Designing a nanobody against a Veillonella Holliday junction resolvase

The target is a Holliday junction resolvase from Veillonella, or possibly one domain of it. The site in question combines a helical surface, partly hydrophobic and partly charged, with neighbouring loops.

Target sequence: MIKIKLDLEYPSLNEYIQAERSNRYKGAKLKKDYTEATQLMVARYRGAVKSKADIHFEWHTSRRVDPDNLDFARKFILDGLVRAGVLIDDNQAYIGRLSSEVVKDKQGYVIVMIKEQGYDVK

Starting nanobody sequence: QVQLQESGGGLVQAGGSLRLSCAASGSLAGAQASGWYRQAPGKEREFVAAIDRDGSTFYADSVKGRFTISRDNAKNTVYLQMNSLKPEDTAVYYCAVLRARPRLNLYWGQGTQVTVSS

Predicted structure:
Amino acid sequence: MIKIKLDLEYPSLNEYIQAERSNRYKGAKLKKDYTEATQLMVARYRGAVKSKADIHFEWHTSRRVDPDNLDFARKFILDGLVRAGVLIDDNQAYIGRLSSEVVKDKQGYVIVMIKEQGYDVK
Amino acid sequence: QVQLQESGGGLVQAGGSLRLSCAASGSLAGAQASGWYRQAPGKEREFVAAIDRDGSTFYADSVKGRFTISRDNAKNTVYLQMNSLKPEDTAVYYCAVLRARPRLNLYWGQGTQVTVSS
């Protein structure tokens, strides 16, 4: 089991839509910036996940969060994990169960917990 | 607000060495991570190396054992020592500094060209 703290507040779906409607390059830049930031933060876990894994997201925030925002923000994290080589890929062969929970917290951050399937038995 | 200035790029023969520097105009205190990316013509920018707040270092497989990232907090400078250079290391190298609080600030330098001749 790998537990990663991402000390970053990810953008909402509305922030992304607003950036794209303002200027098509701003939407692309926002996506690129958050993906690369995630990649940089998780670099230490490169090569850590070699097989299909379940991933749980513990979202710490003081803000009200709807499910669409969680699904959207999750994409940046998965893309960053793949770019960093923490996950081999983000397809059905390597991603098992995806789950989220929201934890009330004054500070905004995300705990990502990754557990490879069938790795518990020795 | 942080501005980043890379230096140390240039032309070098295969097997040679270069040391890149990335000087920050503001404090690097509290930065979550610093690193180097590179972009070859017609390719997407790719990760090269990172150093986190604890000073732990991490590398892309293609450069591991040949490149060394380091940081001097007193000088607000991040370095990339590049040894045993290969033609495939030819790219524009970009310094990146991440501050996650209070909101995302991912700062980039303007880039420095590294050209490795065969």

Numbering is sequential along each chain and follows no antibody scheme. Initially, the nanobody's CDR3 lies against target D7, L8 and the helix spanning D33 to M41, while CDR2 meets target A43 and R44. Its framework adds salt bridges to target E36, R46 and R83. Each candidate is made from the best design so far, the incumbent, and compared with it. All structures, like every gain, loss or lack of change described here, are computed rather than measured.

The first candidate is F58Y/A100P/R101G. Beforehand, F58 rests on target A43 and R44, A100 touches target L8, and R101 pairs with target D7 and hydrogen-bonds to the target's G108 backbone. The modelled interaction gets stronger, and this becomes the incumbent. Y58 keeps the same partners and P100 only grazes target D7, but the backbones of binder G101 and P102 now bond to those of target D7 and E9. Proline's rigidity beside glycine's freedom may let CDR3 align with this loop, although no mutation is tested alone.

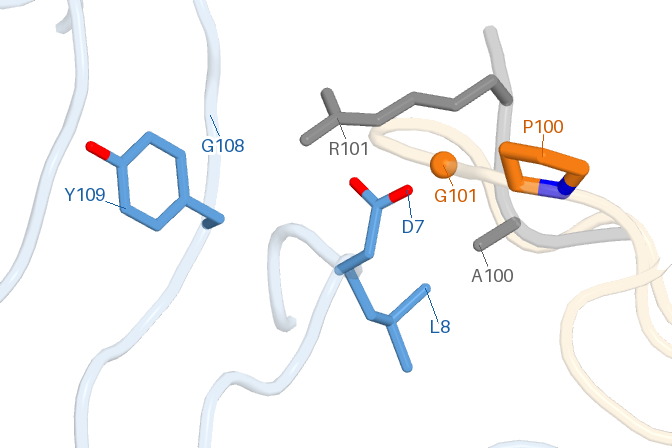
R101G and A100P are shown with old side chains in gray, new ones in orange, and target D7, L8, G108 and Y109 in blue. Dashes in these pictures mark polar contacts in a single prediction; the text counts only contacts that most of the models share.

Q32Y/D52W/P102N alters a glutamine touching target D7 and M41, an aspartate now skimming target R44, and a proline against target E9 and G108. It is a much poorer predicted binder. Y32 bonds to the target's K5 backbone and W52 covers target A43 and R44, but N102 retains only its backbone bond. Losing the proline's packing and the backbone pairing of G101 with target D7 may outweigh the additions.

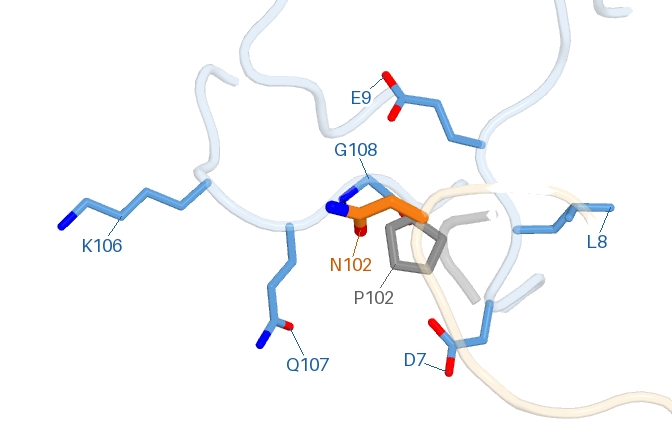
P102N is shown near target D7, E9 and G108.

P102G/L106F replaces the same proline and a leucine resting on target A37. The candidate is expected to be a weaker binder. F106 spreads across target E36, A37 and L40, whereas G102 gives up the proline's packing and G101 again loses its backbone pairing. Consecutive glycines may leave the loop too flexible.

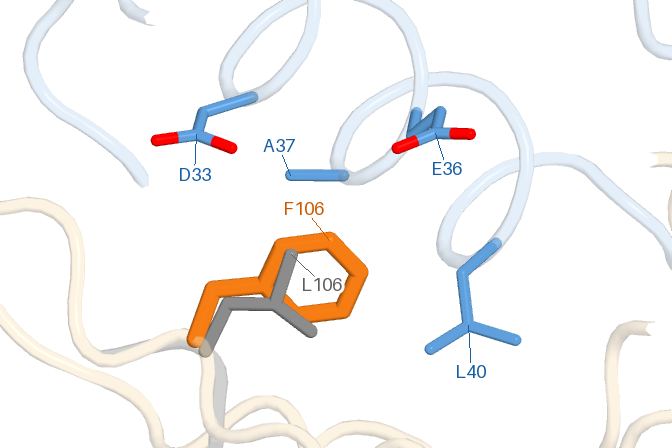
L106F appears beside target D33, E36, A37 and L40.

In D52V/L104M, the outgoing aspartate lies near target R44 and the CDR3 leucine nestles against target L8, D33 and Y34. The modelled interaction gets weaker. V52 scarcely reaches target L40, and M104 exchanges target L8 for A37. Binder G101 and P102 also lose contacts, suggesting that L104 helps position the loop.

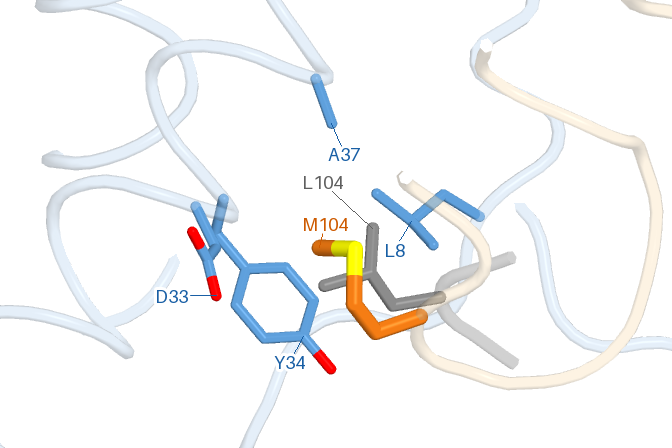
L104M is drawn with target L8, D33, Y34 and A37.

A33N/D54Y/L106S changes residues that respectively touch target L40, brush R44 and lean on A37. The result is a far poorer predicted binder. N33 adds a hydrogen bond to the target's L40 backbone, Y54 stays peripheral, and S106 has no lasting contact. Removing hydrophobic cover from the helix is one plausible cost.

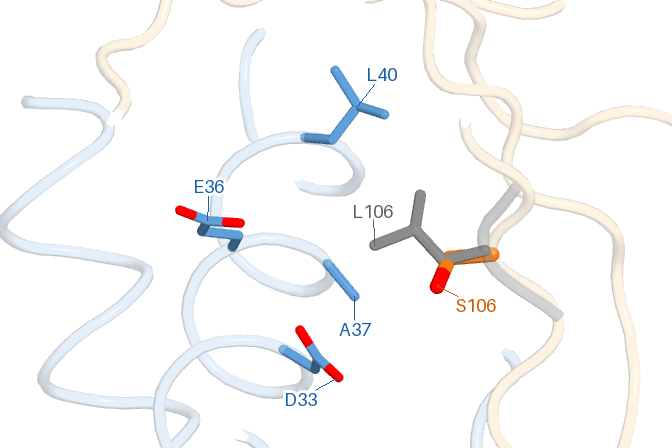
Target D33, E36, A37 and L40 accompany L106S.

A33R/L104Q substitutes the CDR1 alanine on target L40 and the leucine on target L8, D33 and Y34. This design is expected to be a much weaker binder. It cannot be placed reliably on the target, so its contacts are unknown, though charged or polar groups may suit these largely nonpolar surroundings badly.

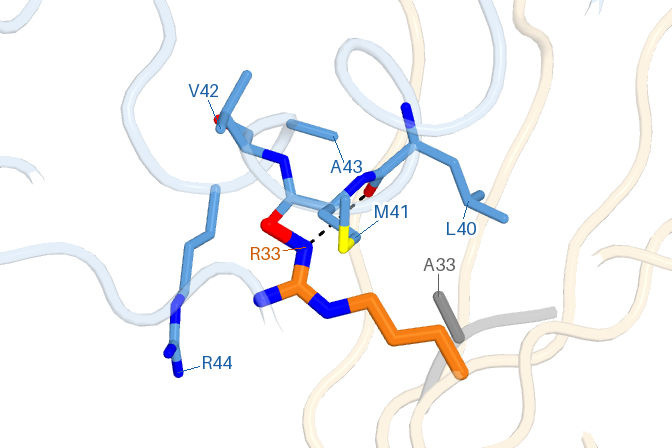
A33R is shown with target residues L40 through R44.

With Y58N/L104E, the same leucine changes alongside the CDR2 tyrosine lying on target A43 and R44. The modelled interaction weakens. N58 bonds to the target's A43 backbone and reaches target R46, but E104 has no stable partner. A carboxylate is probably unwelcome beside the target's hydrophobic L8 and acidic D33.

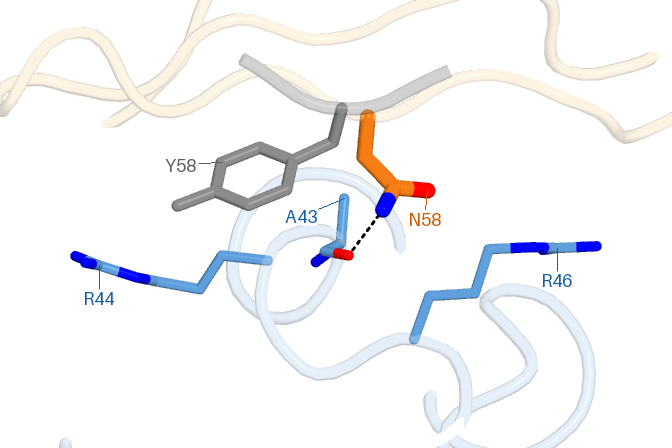
Y58N appears with target A43, R44 and R46.

L98M/P100A/L106H falls within CDR3, where L98 contacts target A37 and M41, P100 grazes target D7, and L106 meets target A37. It is a much poorer predicted binder. No dependable arrangement of the complex emerges, so contacts cannot explain the result.

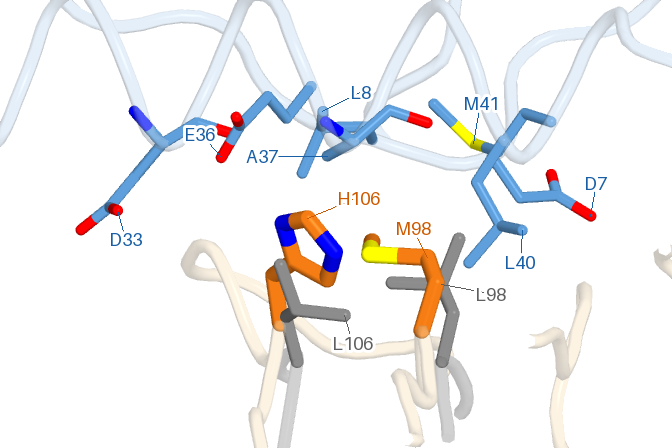
L106H and L98M are drawn near target E36, A37, L40 and M41.

Q32K/G35L/Y59L replaces the glutamine touching the target's D7 backbone and M41, plus residues in marginal contact with target L40 and R46. The modelled interaction gets far weaker. The nanobody's placement is again uncertain, so crowding from a leucine in place of glycine is only a conjecture.

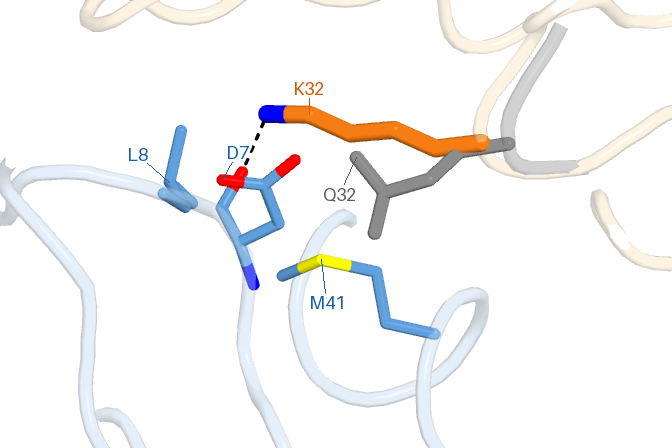
Q32K is shown beside target D7, L8 and M41.

Y58Q/L104W returns to the tyrosine on target A43 and R44 and the leucine on target L8, D33 and Y34. The expected result is a weaker binder. Q58 keeps its neighbours and adds target R46, but W104 misses target L8, and the backbone pairing with target D7 and E9 disappears. The bulky indole may displace CDR3.

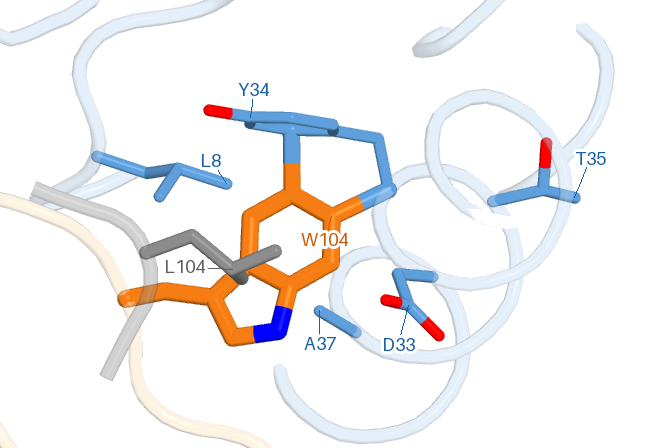
Target L8, D33, Y34 and A37 are drawn around L104W.

D54G/G101P/L104F changes that leucine, an aspartate at the fringe of target R44, and the glycine bonded to target D7. The candidate is a far poorer predicted binder. G54 makes no steady contact, F104 loses target L8, and P101 touches target D7 without hydrogen bonding. Proline has no backbone amide hydrogen to donate, which may help undo the pairing, as binder P102 also releases target E9.

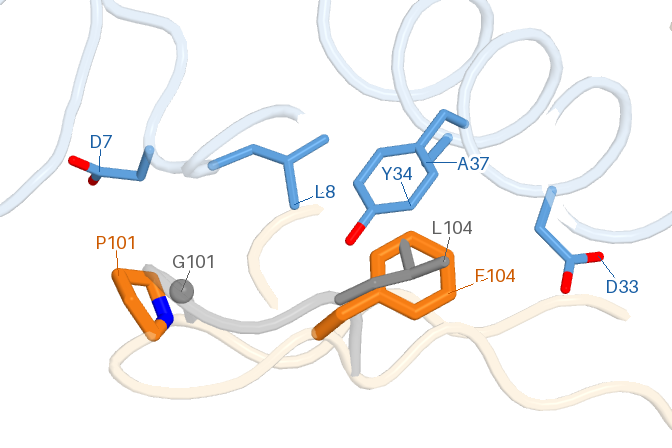
L104F and G101P appear with target D7, L8, D33 and Y34.

D54G/L98F combines the same peripheral mutation with replacement of the leucine on target A37 and M41. Here the modelled interaction becomes much weaker. F98 trades target A37 for L8, while binder P102 loses its bond to target E9 and its contact with target G108. The ring may push the loop aside, though a cost from D54G cannot be excluded.

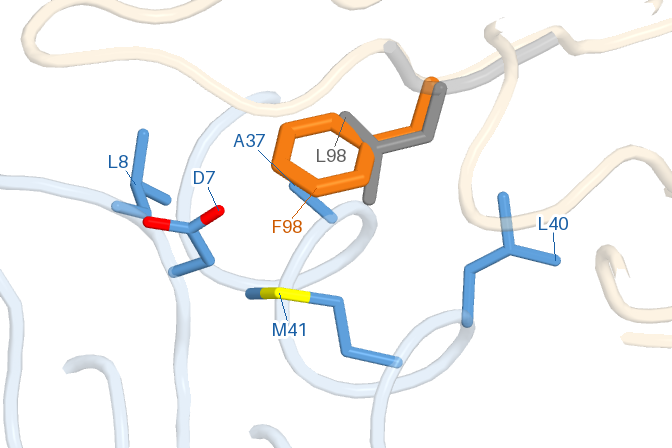
L98F is shown among target L8, A37, L40 and M41.

In L98I/P100F/G101R, the original residues respectively touch target A37 and M41, skim target D7, and hydrogen-bond to it. This is expected to be a far weaker binder. I98 shifts from target M41 to L40, F100 covers target D7, L8 and M41, and R101 bonds to target G108. Backbone pairing with target D7 and E9 is lost, suggesting that it matters more than the added packing.

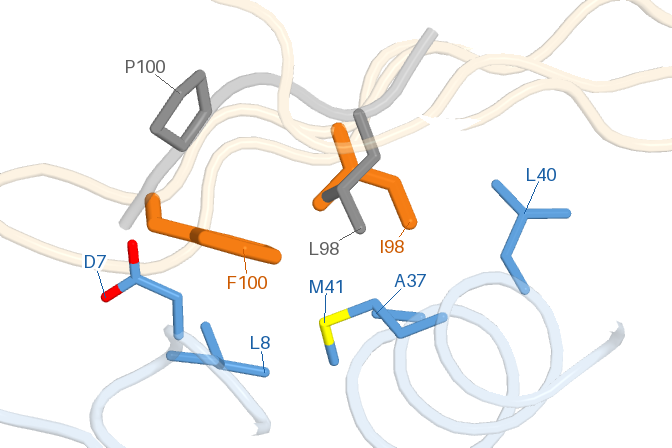
L98I and P100F are drawn with target D7, L8, A37, L40 and M41.

S56G/N105R mutates a CDR2 serine and a CDR3 asparagine, neither in sustained contact with the target. It is a better predicted binder and becomes the incumbent. The new residues also stay clear, while target L40 gains contact with binder F47 and L98 and loses it with binder A33. An indirect adjustment of the loops is possible, but the contacts do not establish a cause.

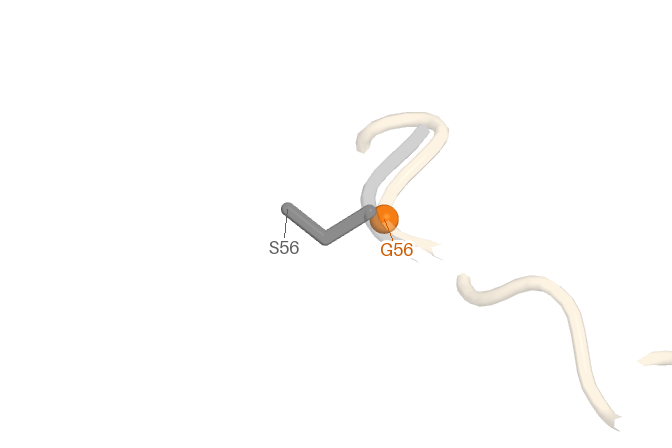
S56G is shown with no target residue close enough to draw.

D52E/Y58R/P102R alters the aspartate near target R44, the tyrosine on target A43 and R44, and the proline engaging target E9 and G108. The modelled interaction gets much weaker. Binder E52 and D54 form salt bridges with target R44, but binder D61 loses its bridge to target R46, and R102 holds target E9 without G108. R58 keeps the tyrosine's partners, though its charge may be unfavorable beside the target's arginines.

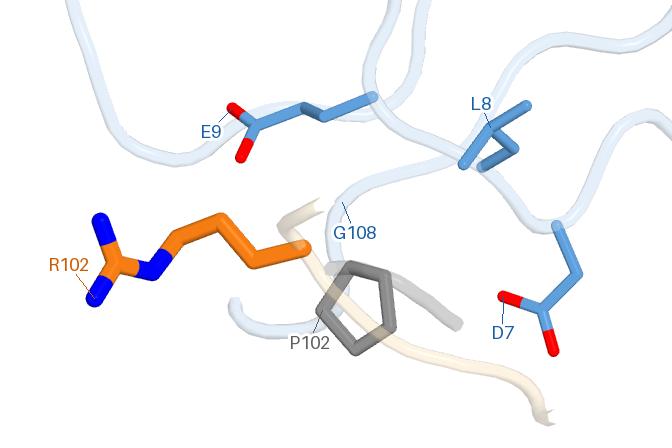
P102R appears beside target D7, L8, E9 and G108.

L98K/G101H/R103V replaces the leucine now on target A37, L40 and M41, the glycine bonded to target D7, and an arginine brushing target L8. A poorer predicted binder results. K98 retains only target M41, H101 loses the hydrogen bonds, and V103 remains marginal. Both a charge on the hydrophobic patch and the lost backbone pairing are likely costs.

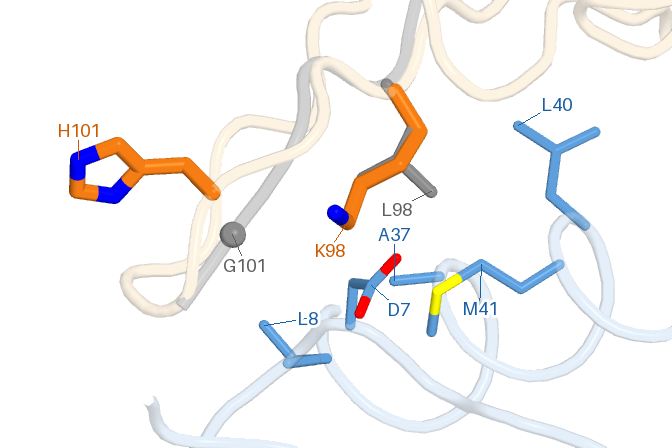
L98K and G101H are shown with target D7, L8, A37, L40 and M41.

D52H/G101W/R103I changes the same glycine and arginine, along with the aspartate bordering target R44. It is expected to be a much weaker binder. H52 hydrogen-bonds to target L40 and R44, I103 has no regular partner, and W101 leaves target D7 for Q107 and G108. The bridge from binder E44 to target R83 also goes. A large residue at 101 probably cannot reproduce glycine's backbone fit.

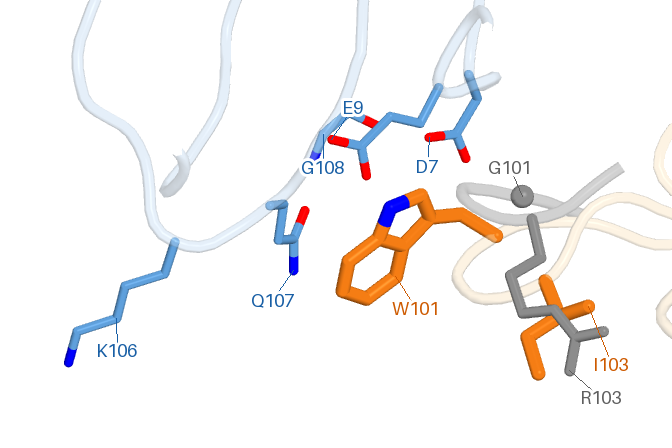
G101W and R103I are drawn near target D7, E9, Q107 and G108.

Y58V/L104I puts beta-branched residues in place of the tyrosine on target A43 and R44 and the leucine on target L8, D33 and Y34. The modelled interaction weakens greatly. Both keep their partners, with V58 adding target R46 and I104 adding target A37, but G101 loses its backbone pairing. Side-chain shape may matter, although the contacts hardly explain so large a decline.

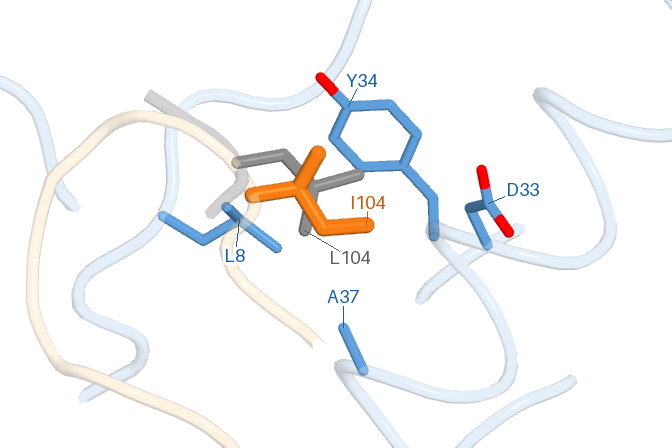
L104I appears among target L8, D33, Y34 and A37.

R99F/R103S replaces two CDR3 arginines, the former without a steady partner and the latter just grazing target L8. The modelled interaction is essentially unchanged, and the incumbent stays. The new residues are equally peripheral, which may explain the tolerance, even though G101 loses a hydrogen bond to target D7 and binder F47 leaves target L40.

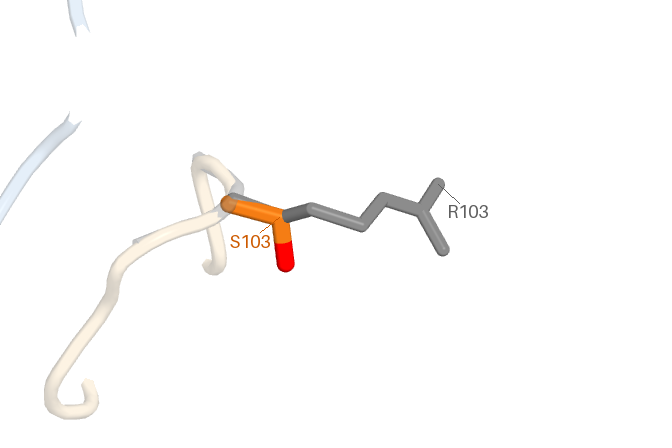
R103S is shown without target residues, none being near enough to draw.

The best design overall carries S56G/F58Y/A100P/R101G/N105R. It is a far better predicted binder than the starting nanobody, and its interface is modelled with confidence.

Final sequence: QVQLQESGGGLVQAGGSLRLSCAASGSLAGAQASGWYRQAPGKEREFVAAIDRDGGTYYADSVKGRFTISRDNAKNTVYLQMNSLKPEDTAVYYCAVLRPGPRLRLYWGQGTQVTVSS

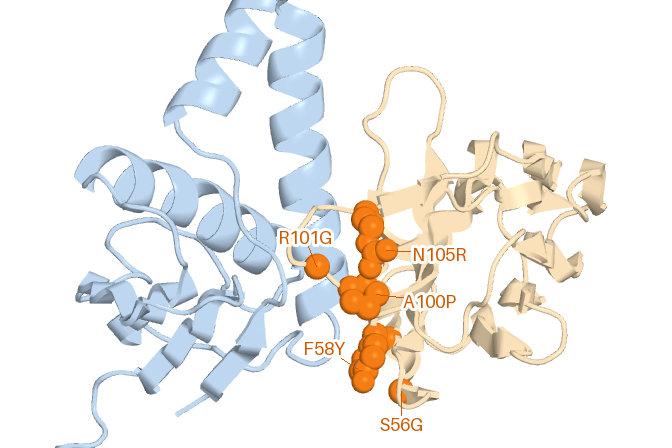
The whole final complex shows the target in pale blue and the nanobody in pale orange, with side chains that differ from the start as orange spheres.

Against this target, the predictions favor a CDR3 whose backbone pairs with target D7 and E9, achieved here by P100, G101 and P102. They also favor leucines at binder positions 98, 104 and 106, covering target L8 and the helix from D33 to M41, and an aromatic residue at 58 against target A43 and R44. Binder Q32 adds contact with target M41, while G56 and R105 are favored as a pair despite having no steady contacts. Framework contacts, never tested by mutation, complete the interface: aromatic Y37, F47 and W108 lie along the helix, and E44, R45 and D61 complement target R83, E36 and R46, respectively.

Because mutations always come in groups, individual preferences remain inferences. The predictions nevertheless argue against replacing binder G101 or P102, enlarging binder A33, or exchanging the three leucines for aromatic, polar or even similar aliphatic residues, whereas positions 99 and 103 appear more tolerant. Extra contacts from position 52 never accompany an improvement, and added packing elsewhere never rescues a candidate that loses the backbone pairing.